# A nanobody against an Amanita muscaria DRBM domain-containing protein

Target, the DRBM domain-containing protein: MSTVGQPPISTAAPKVLLNNRCKGRANIEYETSKRGLDHQPTYTCAVQINGTTWGTGSGASKKDAENAAAAAAVKHGDERGAFNAF

Starting nanobody, numbered sequentially like the target: DVQLQESGGGSVQAGGSLTLSCTASGLNFSLSIMGWYRQAPGKERELIATILPNGGAAYKDSVQGRFIITRDNTGDNTKSTVTLQMNRLKPEDTAVYYCNTLNAATGAETWGQGTRVTVSS

Co-folded model of the target and the binder:
Amino acid sequence: MSTVGQPPISTAAPKVLLNNRCKGRANIEYETSKRGLDHQPTYTCAVQINGTTWGTGSGASKKDAENAAAAAAVKHGDERGAFNAF
Amino acid sequence: DVQLQESGGGSVQAGGSLTLSCTASGLNFSLSIMGWYRQAPGKERELIATILPNGGAAYKDSVQGRFIITRDNTGDNTKSTVTLQMNRLKPEDTAVYYCNTLNAATGAETWGQGTRVTVSS
């Protein structure tokens, strides 16, 4: 089973990937807001790790915005070795 | 907007020490991830040290144990000073050293202008 019964860690599951990078060492919080017209809303999300924003994203739903923010946070954390500095 | 000012570069004999400083200013900079990179002649720029807002640090293997990154937690939330103490310097440490931060709200990186370190044998 990939990752022992978990979904693939690739681009399809960015919140799971972020959680795995931070597991046991940091608090992850998603701050999501809505803007625009109710029939065409845009959601934006900032993901905070121990109170620091590591990534942001947007989308047509809360899920899409949170996934985009998580993907950005994983990218930024990996590029900087930041997950090794907890 | 975000501004970075680097200082402390210079020439030193092998075995010596230097301290680099980076002053970062802008919104919530005390909450930002900060790092030091270096670029030796003819080589790609490489990340050598990272520091989190809480002071947690990570290092590239080639500098682990010789370089110490620290963060000044005094002052307001719009400023941060990050220091790189470089000990037991080797000629292979000769490079331009860059301070960098990530603006997590926009995904944009901010780079300093670089400070030159020359280590002679």

All structures and binding outcomes described here came from computational prediction, not from measurement.

## The loops facing target H76 and R80

The first step was G107S, in CDR3, where the glycine only grazed H76 on the target's helix. The modelled interaction got stronger, and the variant became the working design. The serine hydrogen-bonded to H76, suggesting that a small hydroxyl could bridge a gap that glycine had left open.

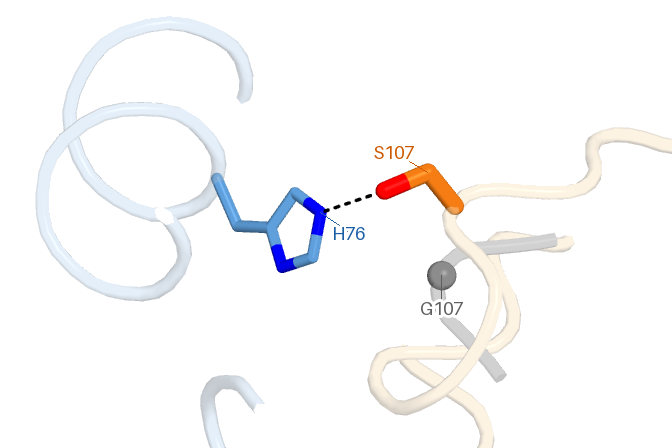
G107S beside target H76, with the old side chain in gray, the new one in orange and target residues in blue. Throughout, dashed lines are the polar contacts of just the one model drawn; the text counts only contacts that most of the models share.

Next came A57G/L102G. Binder A57, in CDR2, brushed target N84 and A85, while L102, in CDR3, rested against target H76 and R80. The calculation strongly disfavored the pair and could no longer place the nanobody reliably. Stripping away the leucine's nonpolar surface was a plausible cause, though either glycine could also have loosened its loop.

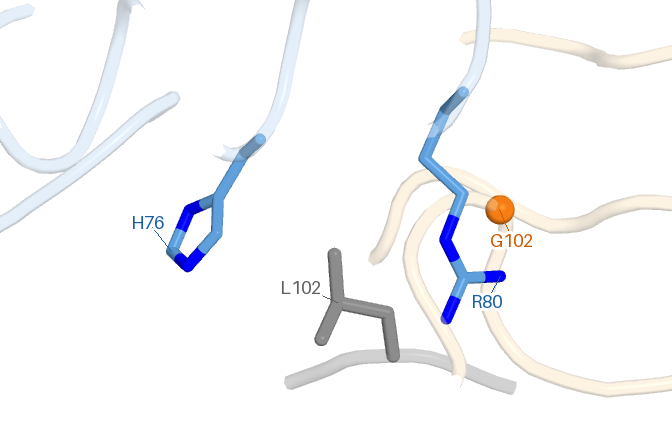
L102G near target H76 and R80, overlaid on the earlier pose.

N100Q lengthened a CDR3 residue that hydrogen-bonded to target R80. It scored far below the working design. The glutamine hardly met the arginine, so the extra methylene probably carried the amide out of bonding position.

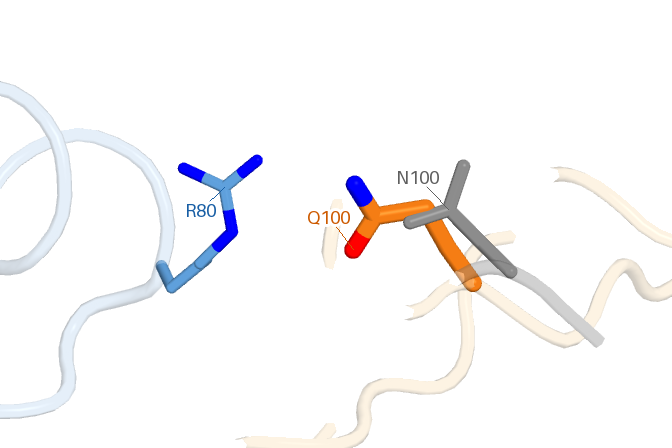
N100Q with target R80.

S30R altered a CDR1 serine with no persistent target contact. The predicted effect was essentially neutral, and the serine stayed. The arginine found no lasting partner either, as would be expected outside the interface.

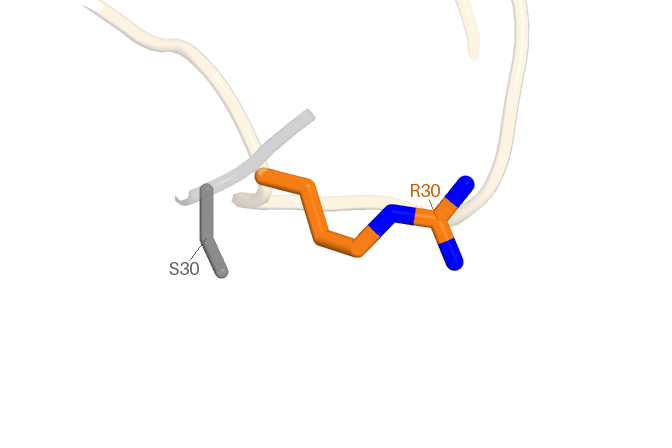
S30R, with no target residue near enough to draw.

## CDR2 and CDR3 across the helix and strands

T50M replaced the CDR2 threonine that hydrogen-bonded to the backbone of target R80. It was predicted to destabilize the complex severely. No dependable binding mode emerged, perhaps because methionine has no hydroxyl for that bond and needs more room.

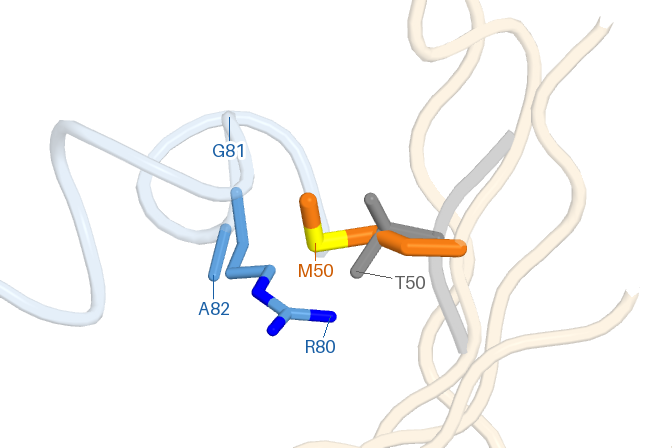
T50M near target R80, G81 and A82, overlaid on the earlier pose.

In G56D/A104G, the CDR2 glycine had lightly touched target A85, and the CDR3 alanine had lain against T53 and W54 on a target strand. The predicted effect was strongly negative, and the docking became uncertain. Losing the methyl, adding a charge or restricting the backbone at 56 could each have contributed.

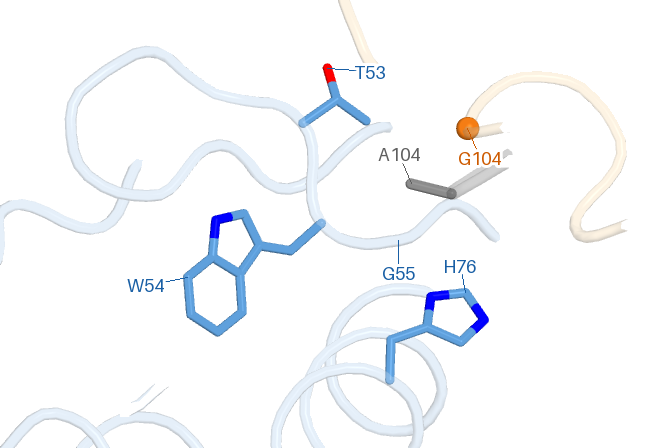
A104G near target T53, W54, G55 and H76, overlaid on the earlier pose.

S107R exchanged the serine bonded to target H76 for a long, positively charged residue. The modelled interaction got much weaker, with no trustworthy placement. Since both glycine and serine had been accommodated, arginine's bulk or charge was the likely difficulty.

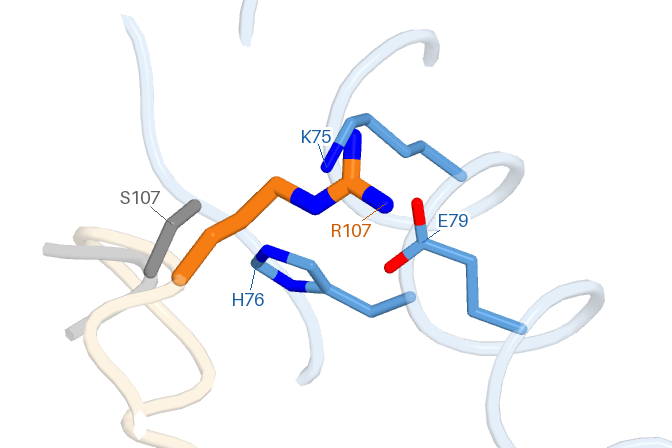
S107R near target K75, H76 and E79, overlaid on the earlier pose.

T50Y returned to the threonine bonded to the target's R80 backbone. This variant fell far below the working design and, like the methionine, yielded no settled complex. Evidently a hydroxyl alone was not enough; it probably had to sit on a short side chain.

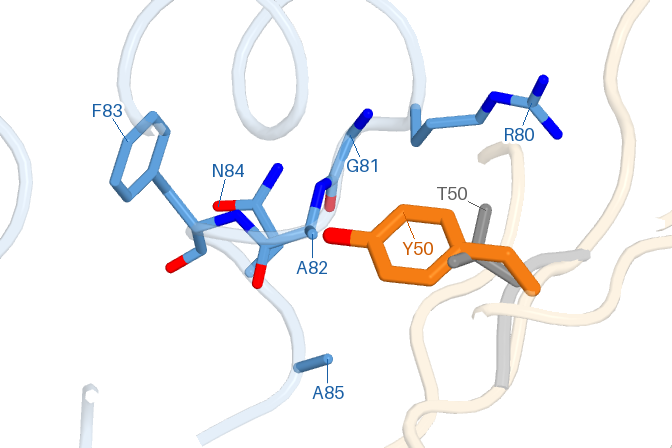
T50Y near target R80 through A85, overlaid on the earlier pose.

S32T/A104V combined a CDR1 serine lacking steady contacts with the alanine against target T53 and W54. The calculation favored the pair, and both substitutions entered the working design. T32 remained away from the target, while V104 kept the alanine's partners. A fuller nonpolar fit against the strand was the natural reading, but an indirect contribution from T32 could not be excluded.

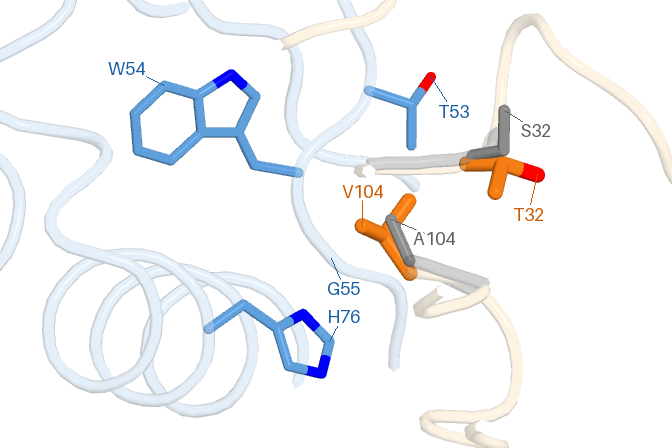
A104V and S32T, with target T53, W54, G55 and H76.

L52M changed a CDR2 leucine that leaned on target W54 and A85. The modelled interaction weakened. Methionine kept W54 but lost A85, and binder A58 also came away from target N84 and A85. The branched leucine may have seated this edge of CDR2 better than a flexible chain could.

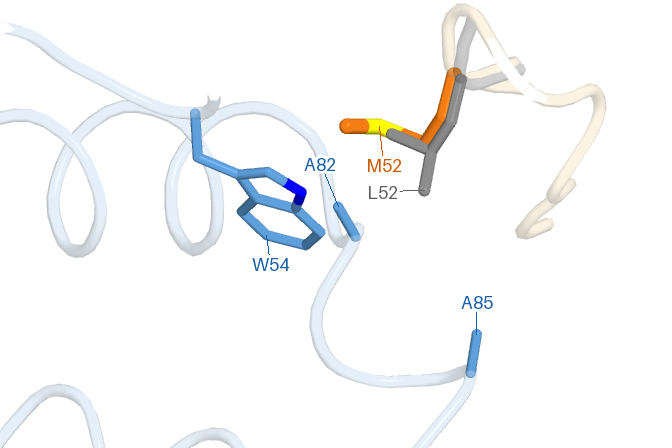
L52M with target W54, A82 and A85.

T50V/V104W altered both the threonine that bonded to and rested against target R80 and the valine against target T53 and W54. The pair was heavily disfavored by the calculation, and the nanobody shifted. V50, which has no hydroxyl, only skimmed target G81 and A82, while W104 reached target W54, H76 and R80. Binder L31 and I33 gained contacts around target T52 and W54, but the L31–T53, N100–R80 and L102–H76 binder–target contacts disappeared. The missing hydroxyl, the bulky ring or both may have displaced the binder.

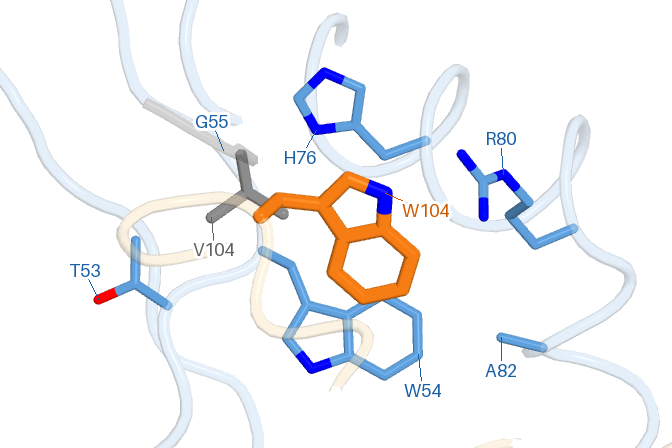
V104W with target T53, W54, G55, H76, R80 and A82.

## CDR1, CDR3 and the target strands

I33W enlarged a CDR1 isoleucine that lay against target R80. The substitution was predicted to stabilize the complex and was carried forward. The tryptophan hydrogen-bonded to the backbone of target T53 and nestled among target W54, H76, G77, R80 and A82. Binder V104 gained contact with H76, although L52 lost A85. The indole apparently filled the space between strand and helix, with its NH anchoring it to the strand.

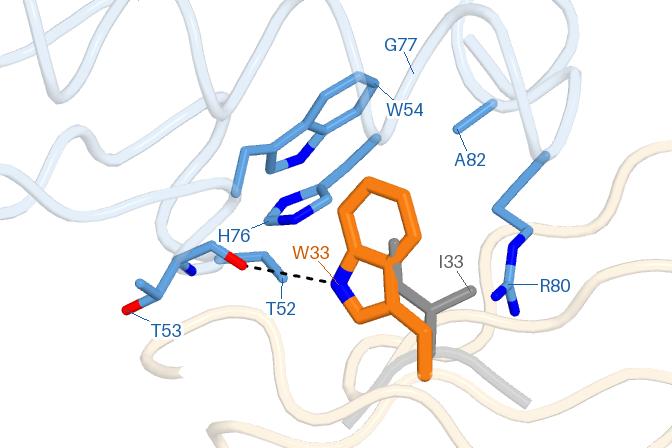
I33W with target T52, T53, W54, H76, G77, R80 and A82.

V104S/S107Y replaced the valine touching target T53, W54 and H76 and the serine bonded to H76. The predicted effect was sharply negative, leaving the binder's position unresolved. A polar residue on a largely nonpolar patch and a large ring at 107 were both suspects, and this step could not separate them.

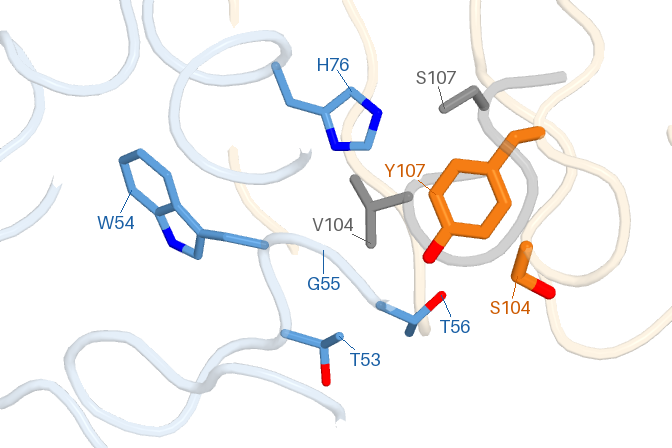
S107Y and V104S near target T53 through T56 and H76, overlaid on the earlier pose.

L31Q/L102M changed two leucines, one against target T53 and the other against target H76 and R80. The variant scored below the working design. M102 retained both partners, whereas Q31 made no steady contact. That pointed toward position 31, although methionine might also have fitted less snugly.

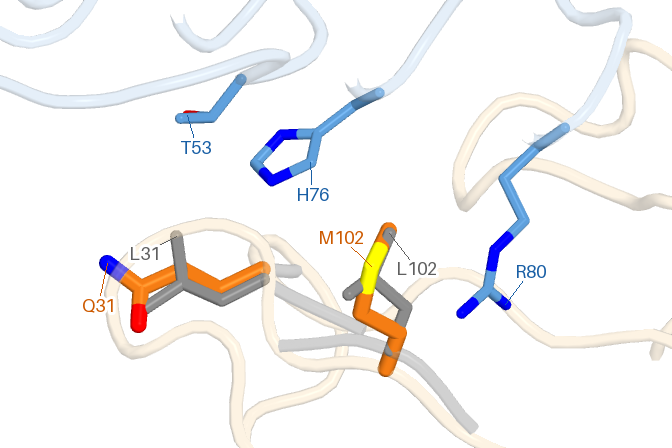
L102M and L31Q, with target T53, H76 and R80.

L31G/G56E again replaced the leucine against target T53, now with the glycine that brushed target A85. The modelled interaction became far weaker. Neither new residue engaged the target consistently. Lost leucine packing could have mattered, as could an acidic side chain at 56, but neither was tested alone.

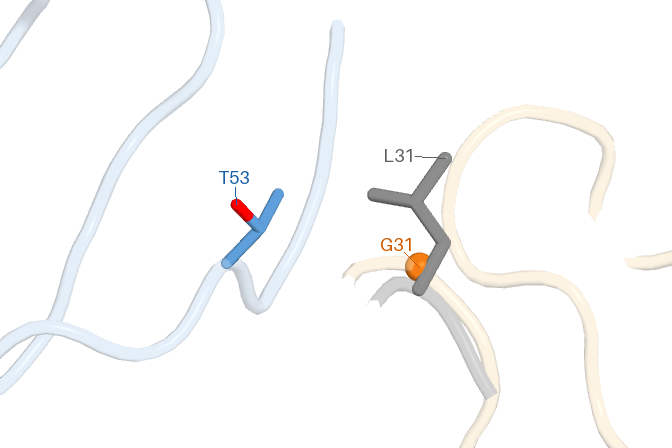
L31G with target T53.

A105D replaced a CDR3 alanine whose backbone hydrogen-bonded to target T56. The calculation rated it about level with the working design, so the alanine was retained. Aspartate kept the backbone bond and added another hydrogen bond and packing against T56. The contacts did not explain why this brought no predicted gain.

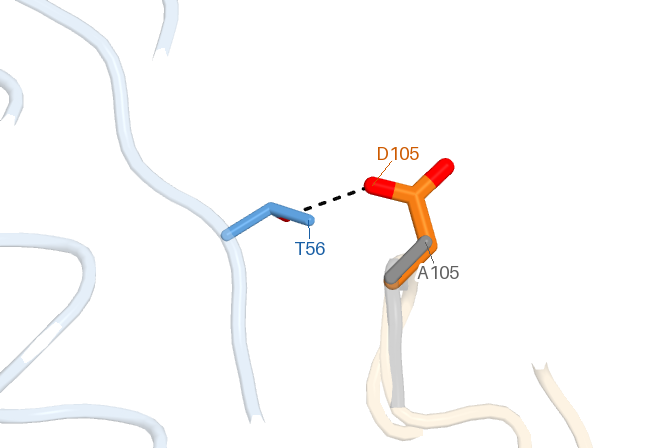
A105D with target T56.

## The complete interface

The best design carried S32T/I33W/A104V/G107S. It scored far above the starting nanobody, and its interface was predicted with confidence.

Final sequence: DVQLQESGGGSVQAGGSLTLSCTASGLNFSLTWMGWYRQAPGKERELIATILPNGGAAYKDSVQGRFIITRDNTGDNTKSTVTLQMNRLKPEDTAVYYCNTLNVATSAETWGQGTRVTVSS

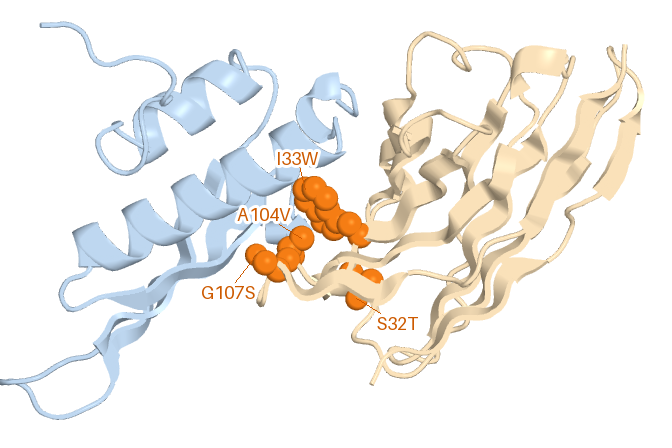
The final complex, with the target in pale blue, the binder in pale orange and side chains that differ from the start as orange spheres.

The predictions favored a binder that filled the space between the target's T53–W54 strand and its H76–R80 helix. Tryptophan at binder position 33 did this while also bonding to the strand's backbone. Around it, the preferred designs had medium-sized aliphatic residues: L52 against target W54, L31 against T53, L102 against H76 and R80, and V104 spanning T53, W54 and H76. The evidence for 31, 102 and 104 came only from paired substitutions.

Target R80 was the polar hub of the model, hydrogen-bonding to binder Y37, T50 and N100 and forming a salt bridge with E109. Reach appeared to matter, since the calculation preferred threonine at 50, asparagine at 100 and, facing target H76, serine at 107.

The predictions argued against large residues at 50 and 107, a longer amide at 100 and methionine at 52. More tentatively, they disfavored trimming the nonpolar side chains, placing tryptophan at 104 or putting an acid at 56. Charge at the peripheral positions 30 and 105 was tolerated but offered no predicted benefit.